The target is a DUF6950 domain-containing protein from Micavibrio aeruginosavorus. Its site combines helices, strands and loops, offering hydrophobic side chains, exposed backbone and a few charges to a 117-residue nanobody.

Target sequence: MIHKLKNWPGAFASALSHAQSKPFIWGENDCCLFACNCILAITGVDLARTFRGYNTANEATAHIAGYGGLYELVSAICREHGMPEIPPRQARRGDPVLFEGGFGLTLGICVGDKIVAPGRNSLSSYGILKGLHAWRIE

Starting nanobody: QVQLAESGGGLVQPGGSLRLSCSASGGFTGVEIVGWYRQAPGKQRELVASIILIGMTVTNYADSVKGRFTISRDNVEKRVYLEMNNLKPEDTAVYYCNAKKSGRDYWGQGTQVTVSS

Co-folded model of the target and the binder:
């Protein structure tokens, strides 16, 4: 039931601009919260509502372990909101993509032919072919 | 299914150095945490160092090894290393690689490290 808002391209661009130079911070600007902040801008729905409030890598990984892993966490939340899993090569702008990045298993957002996610001090980008799983936002 | 293999163990004098290596079948794709554990005879297996591979690389160390041991990952060689410096007799143990993936733990067979004169 999640849907893109009428003005979503501008809202998405603004969210990306805001994140461009932010440092990676667990519980503020990590890969999951970055992706959820983009989706919030695109749809008005905060997919992170139930897990915000952590502050450390250990707390974040404990939440992830409770679902059985990052894929399981993302898959469960996306299923709850009517976001079907799709092949990564079919991802469109704004779709979340799980991929293997330079820092490990990472959730990012498709920006066309690339996936973006937080690096240490700025957004990093990766080719879409690095995607392992993706979910569609209608 | 992840199959792990450790290497690099051996006999070394106190103050010496060793580098342990852990390889995984198919590499570490989807692995969320890699840990090095050790078990001395008659003791419980204990965590020595870990590397979190979810969104950002984060390393953690047992107090007894901080400043002497370094865990790292090499994406090109698809290995996780434990560099052990200034080795002491109390570091003598079988060292095991552990990988956490999709809610499951995978263990290697272990490699012996012996620190003795």
């Amino acid at each position: 039931m999640i849907h893109k808002l009428k003005n979503w391209p501008g809202a998405f661009a603004s969210a990306l601009s805001h994140a461009q130079s932010k440092p990676f911070i667990w519980g503020e600007n990590d890969c999951c919260l970055f992706a959820c902040n983009c989706i919030l801008a695109i749809t008005g729905v905060d997919l992170a509502r139930t897990f915000r409030g952590y502050n450390t890598a250990n707390e974040a990984t404990a939440h992830i372990a409770g679902y059985g892993g990052l894929y399981e966490l993302v898959s469960a939340i996306c299923r709850e909101h009517g976001m079907p899993e799709i092949p990564p090569r079919q991802a469109r702008r704004g779709d979340p993509v799980l991929f293997e990045g330079g820092f490990g298993l990472t959730l990012g957002i498709c920006v066309g032919d690339k996936i973006v996610a937080p690096g240490r001090n700025s957004l990093s980008s990766y080719g879409i072919l690095k995607g392992l799983h993706a979910w569609r936002i209608e | 299914q992840v199959q792990l293999a450790e290497s690099g163990g051996g006999l070394v004098q106190p103050g010496g150095s060793l580098r342990l290596s852990c390889s995984a079948s198919g590499g570490f794709t989807g692995v969320e945490i890699v840990g090095w554990y050790r078990q001395a005879p008659g003791k419980q297996r204990e965590l020595v160092a870990s590397i979190i591979l979810i969104g950002m690389t984060v390393t953690n160390y047992a107090d007894s090894v901080k400043g002497r041991f370094t865990i790292s990952r090499d994406n090109v060689e698809k290995r996780v290393y434990l560099e052990m410096n200034n080795l002491k007799p109390e570091d003598t143990a079988v060292y095991y690689c552990n990988a956490k993936k999709s809610g499951r733990d995978y263990w290697g067979q272990g490699t012996q490290v012996t620190v003795s004169s």

At the start, the binder's Leu53 and Gly55, in CDR2, form backbone hydrogen bonds with target Leu105. CDR1 reaches target Glu100 and Leu70, and CDR3 meets target Gly68. Numbering runs sequentially along each chain, without an antibody scheme. All structures and binding effects here come from computation, not experiment.

## Gly55 to phenylalanine

Would phenylalanine in place of the binder's Gly55 disrupt binding? Yes, predicted binding is badly disrupted. Glycine pairs its backbone with target Leu105, whereas this candidate finds no reliable docking position. Such a close approach probably leaves little room for a ring.

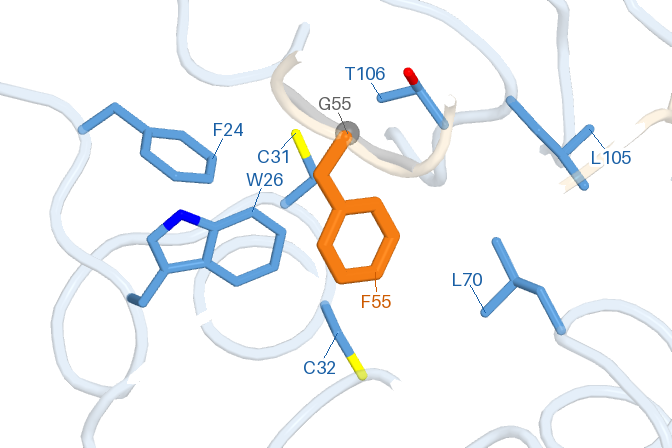
Phenylalanine (orange) in place of Gly55 (gray), with target residues in blue, including Phe24, Trp26 and Leu105. The close-ups each come from a single predicted structure, whose polar contacts are dashed; the description keeps to bonds found in a majority of the models.

## Glu32 to tyrosine

Does the binder lose or gain affinity with tyrosine in place of Glu32, in CDR1? It loses predicted affinity relative to the start. Glutamate rests against target Gly69 and Leu105 and hydrogen-bonds to the Leu70 backbone. Tyrosine lies along target Ala65, Gly68 and Gly69 without that bond, and new hydrogen bonds from binder Ser102 apparently fail to compensate.

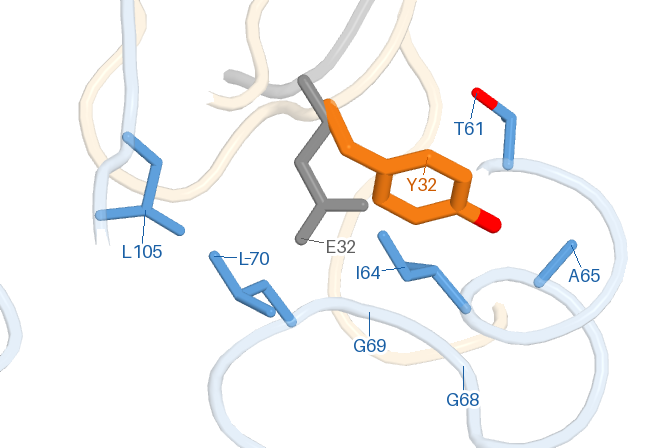
Tyrosine in place of Glu32, near target Ala65, Gly68, Gly69 and Leu70.

## Leu53 to arginine

Is binding better with arginine in place of the binder's Leu53, or not? Not better; the prediction is about the same, so leucine stays. Arginine keeps the backbone pairing with target Leu105, contacts Phe103 and Gly104, and hydrogen-bonds to the Gly102 backbone. But binder Arg73 loses its own bond to that glycine, so the changes may cancel.

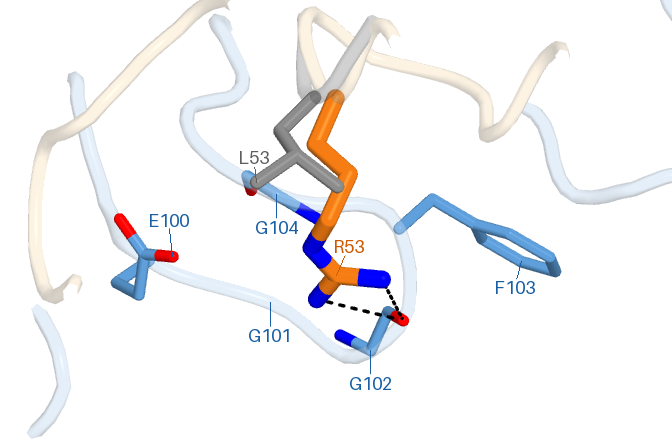
Arginine in place of Leu53, beside target Gly102, Phe103 and Gly104.

## Gly30 to alanine

Does alanine in place of Gly30, in CDR1, improve recognition of the target? Yes, modelled recognition improves, and the mutation is kept. The backbone hydrogen bond to target Glu100 survives, and alanine adds contact with target Leu105. Its methyl group plausibly buries a little more hydrophobic surface.

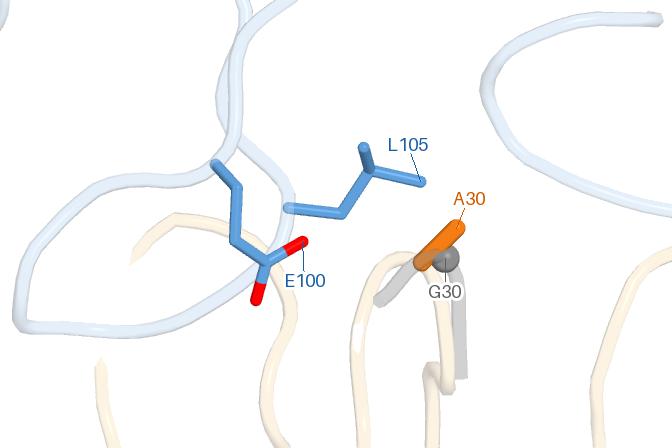
Alanine in place of Gly30, with target Glu100 and Leu105.

## Ser102 to arginine

Would arginine in place of Ser102, in CDR3, disrupt binding? No, it enhances predicted binding and joins Ala30 in the best design so far. Serine only grazes target Gly68 and Glu72. The longer, positively charged arginine lies against target Tyr71 and Glu72 and forms a salt bridge with the latter, a likely source of the gain.

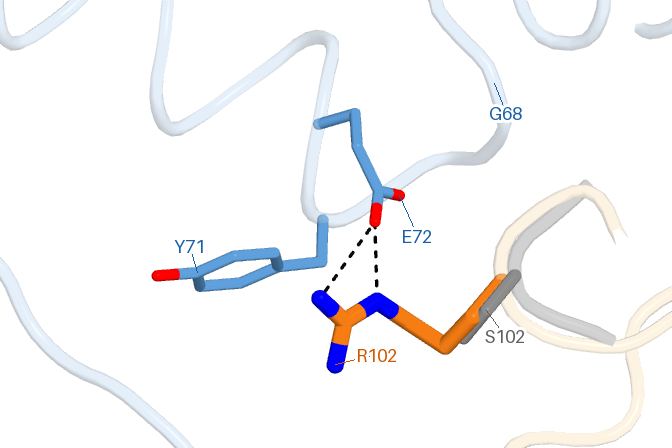
Arginine in place of Ser102, with target Gly68, Tyr71 and Glu72.

## Ile52 to arginine

Is affinity lost or gained with arginine in place of Ile52, in CDR2? Predicted affinity falls far below that of the best design so far. Isoleucine sits against target Thr61, while the arginine candidate cannot be placed with confidence. A long, charged side chain seems a poor match for this compact contact.

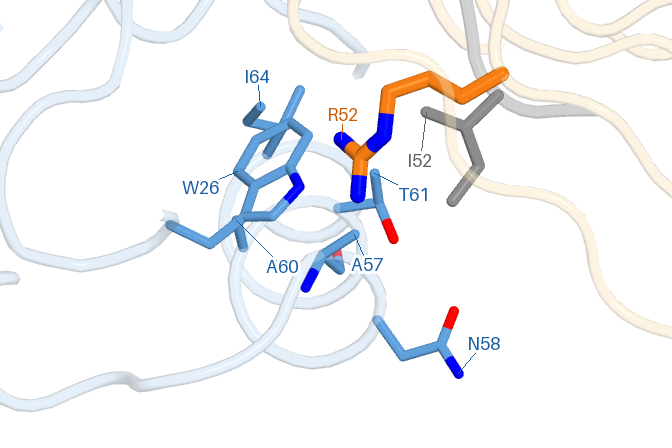
Arginine in place of Ile52, overlaid on the earlier design's pose near target Ala57, Thr61 and Ile64.

## Thr57 to serine

Is binding better with serine in place of Thr57, in CDR2? No, computed binding is essentially unchanged, and threonine stays. Both residues merely brush target Phe103, which suggests that threonine's extra methyl group contributes little.

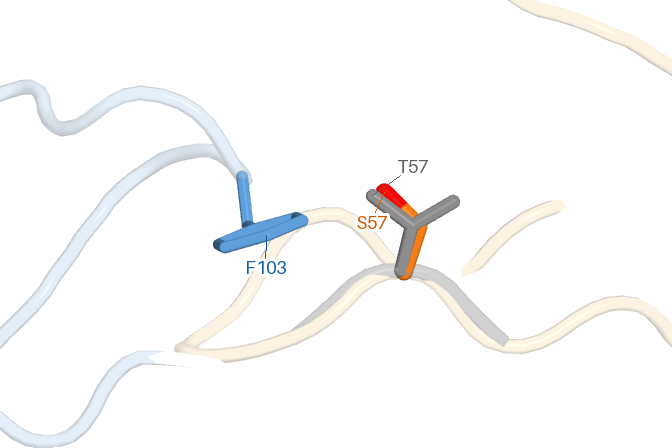
Serine in place of Thr57, beside target Phe103.

## Arg102 to lysine

Does lysine in place of the binder's Arg102 improve recognition? No, predicted recognition worsens sharply. Lysine keeps the positive charge but loses the salt bridge to target Glu72 and the packing against Tyr71, only skimming Gly68 and Glu72. Together with the serine result, this suggests that arginine's reach and flat guanidinium group matter beyond charge alone.

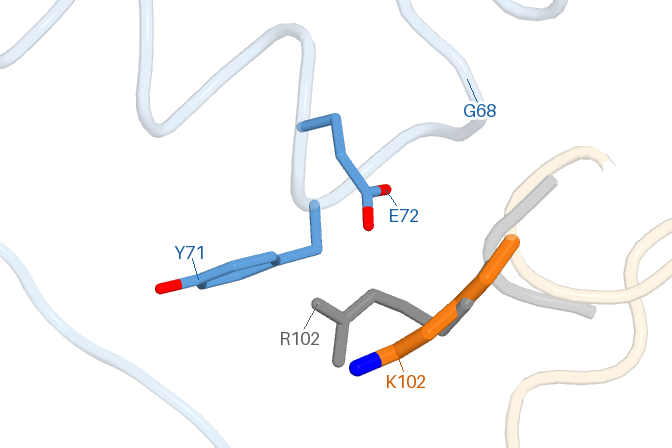
Lysine in place of Arg102, with target Gly68, Tyr71 and Glu72.

## Ile54 to phenylalanine

Would phenylalanine in place of Ile54, in CDR2, disrupt binding? Yes, modelled binding suffers greatly. The ring keeps isoleucine's contact with target Ile64 and adds Trp26, Thr61 and Leu105. However, binder Ile52 loses target Thr61, and binder Glu32 loses target Leu105 while nearing the like-charged Glu72. The ring appears to win its contacts by displacing its neighbours.

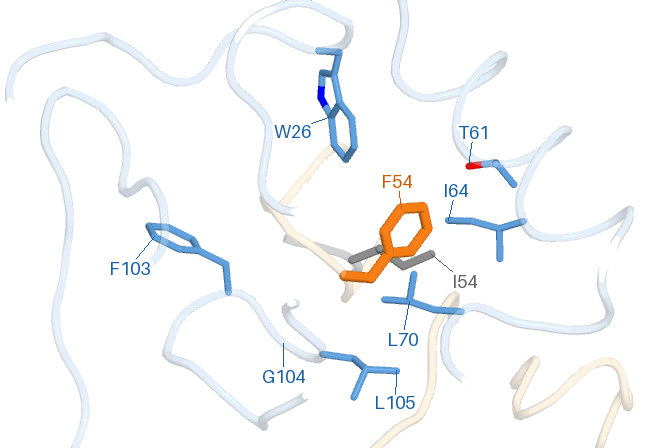
Phenylalanine in place of Ile54, among target Trp26, Thr61, Ile64 and Leu105.

## Gly55 to histidine

Does the binder lose or gain affinity with histidine in place of Gly55? It loses a great deal of predicted affinity. Histidine preserves the backbone pairing with target Leu105, touches Phe24, Asp30, Cys31, Thr106 and Pro118, and hydrogen-bonds to the Cys31 and Pro118 backbones. These added contacts do not explain the loss, though crowding or backbone strain might.

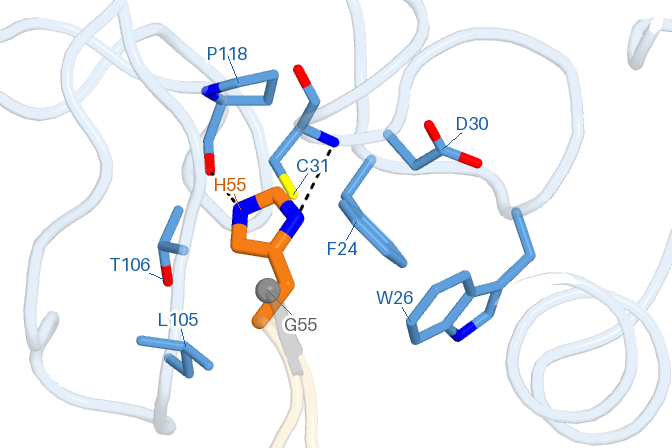
Histidine in place of Gly55, among target Phe24, Cys31, Leu105 and Pro118.

## Phe28 to histidine

Is binding better with histidine in place of Phe28, in CDR1, or not? It is predicted to be much worse. Phenylalanine hardly reaches target Glu100, and histidine makes no lasting target contact. Yet binder Ala30 loses its backbone hydrogen bond to that glutamate, so phenylalanine may help hold the loop in shape.

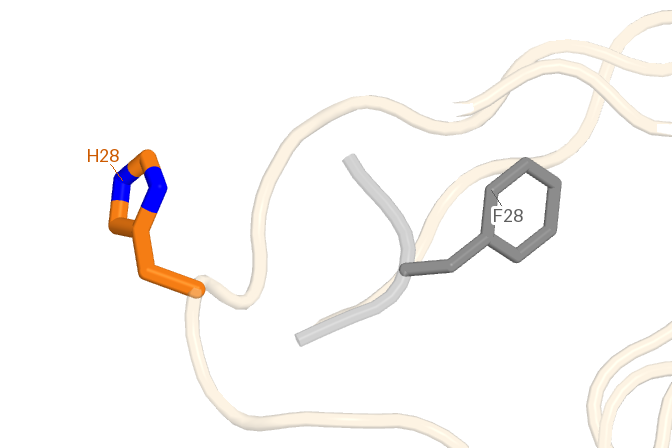
Histidine in place of Phe28, with the old binder overlaid on the new pose and no target residue close enough to draw.

## Val58 to phenylalanine

Does phenylalanine in place of Val58, in CDR2, improve recognition? Yes, computed recognition improves, and Phe58 is carried forward with Ala30 and Arg102. Valine contacts target Trp26 and Ala57, and phenylalanine keeps only Ala57. Meanwhile, binder Met56 picks up target Trp26, and binder Asn60 hydrogen-bonds to target Asn58. The benefit may therefore come through the neighbours.

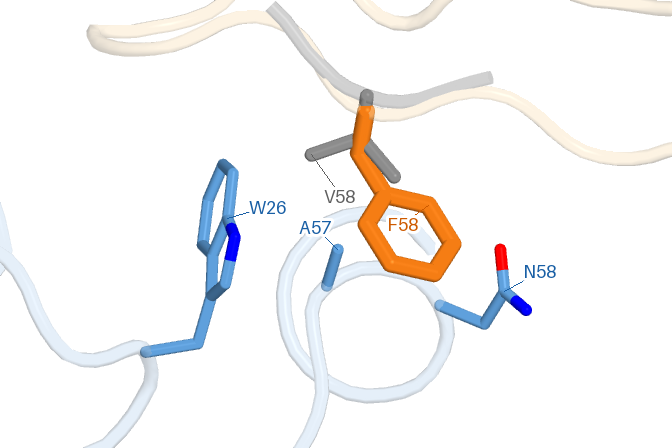
Phenylalanine in place of Val58, with target Trp26, Ala57 and Asn58.

## Gly55 to histidine, alongside Phe58

Would histidine in place of Gly55 disrupt binding now that the binder carries Phe58? Yes, predicted binding is again far worse. Histidine makes the same contacts as before. Binder Arg73 trades its bond to target Gly102 for a salt bridge with Glu100, binder Met56 loses target Trp26, and binder Glu32 approaches target Glu72. Fitting a ring here seems to unsettle the wider interface.

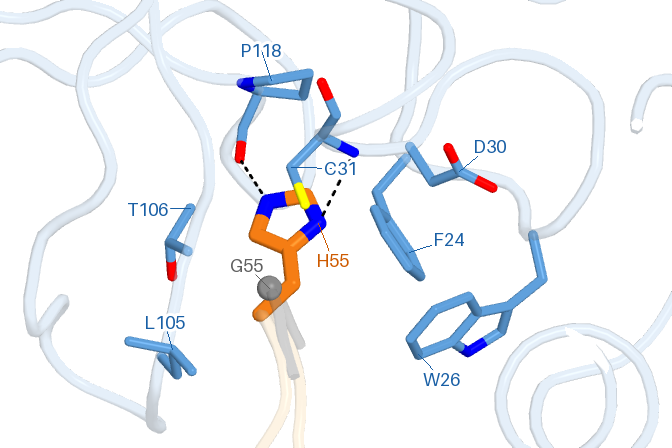
Histidine in place of Gly55, near target Phe24, Trp26, Cys31 and Pro118.

## Ile52 to serine

Is affinity lost or gained with serine in place of the binder's Ile52? Modelled affinity drops steeply. In the best design so far, isoleucine rests on target Ala57 and Thr61, but serine holds no stable contact. Binder Thr29 and Met56 also lose their packing against target Glu100 and Trp26, respectively. Since arginine fares badly too, the position probably needs a medium-sized hydrophobic residue.

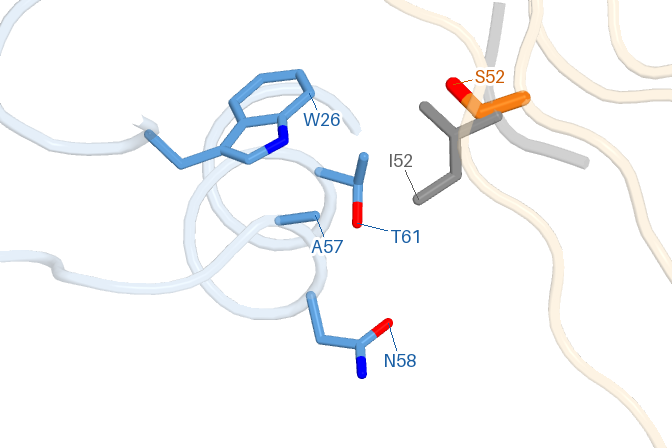
Serine in place of Ile52, with target Trp26, Ala57, Asn58 and Thr61.

## Glu32 to leucine

Is binding better with leucine in place of the binder's Glu32? No, it is predicted to be far worse, with no dependable bound arrangement. Glutamate nestles against target Gly69, Leu70 and Leu105 and accepts a hydrogen bond from the Leu70 backbone. Leucine's side chain cannot make that bond, and tyrosine also loses it, which points to the carboxylate as an anchor.

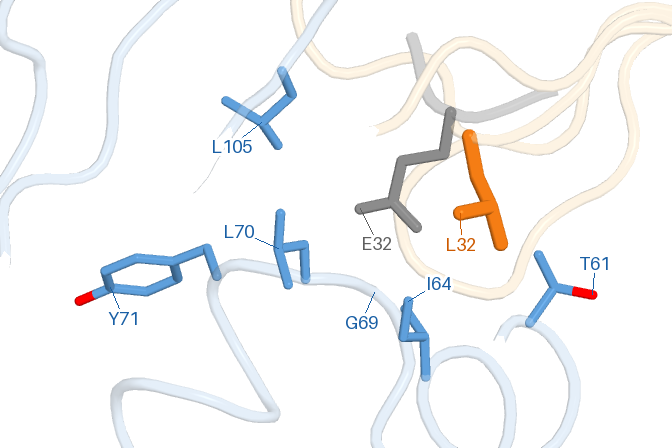
Leucine in place of Glu32, near target Gly69, Leu70 and Leu105.

## What this target wants

The best design overall has alanine in place of Gly30, phenylalanine in place of Val58 and arginine in place of Ser102. Its predicted binding is far better than the starting nanobody's, and its interface is modelled with confidence.

Final nanobody: QVQLAESGGGLVQPGGSLRLSCSASGGFTAVEIVGWYRQAPGKQRELVASIILIGMTFTNYADSVKGRFTISRDNVEKRVYLEMNNLKPEDTAVYYCNAKKRGRDYWGQGTQVTVSS

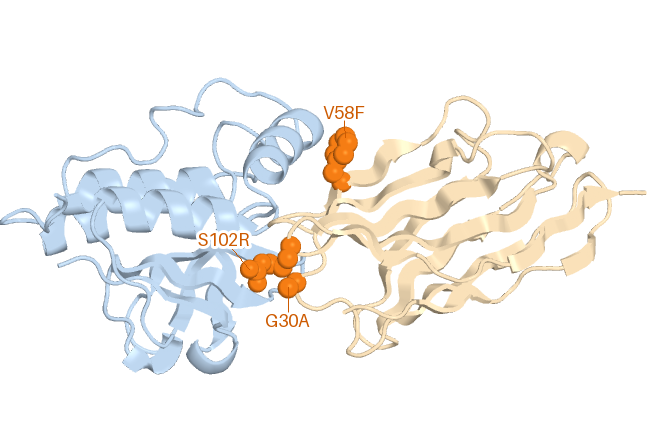
The final complex, with the target in pale blue, the binder in pale orange and the side chains that differ from the start as orange spheres.

The predictions favor a closely fitted CDR2, with binder Leu53 and Gly55 bonded to the backbone of target Leu105. Around them, binder Ile52 and Ile54 supply branched hydrophobic side chains for the target helix bearing Ala57, Thr61 and Ile64. Binder Met56 covers target Phe24, Trp26 and Phe103, and binder position 58 has room for an aromatic ring.

In the other loops, they favor a small alanine at binder position 30 against target Leu105, glutamate at 32 for the backbone of target Leu70, and arginine at 102 for target Tyr71 and Glu72. Binder Phe28 seems worth keeping as loop support, while positions 53 and 57 each tolerate the one mutation tried.

The predictions argue against rings at binder positions 54 and 55, arginine or serine at 52, lysine at 102, and giving up the carboxylate at 32. Extra contacts alone are a poor guide here: the mutations expected to help add something while leaving their neighbours' contacts intact.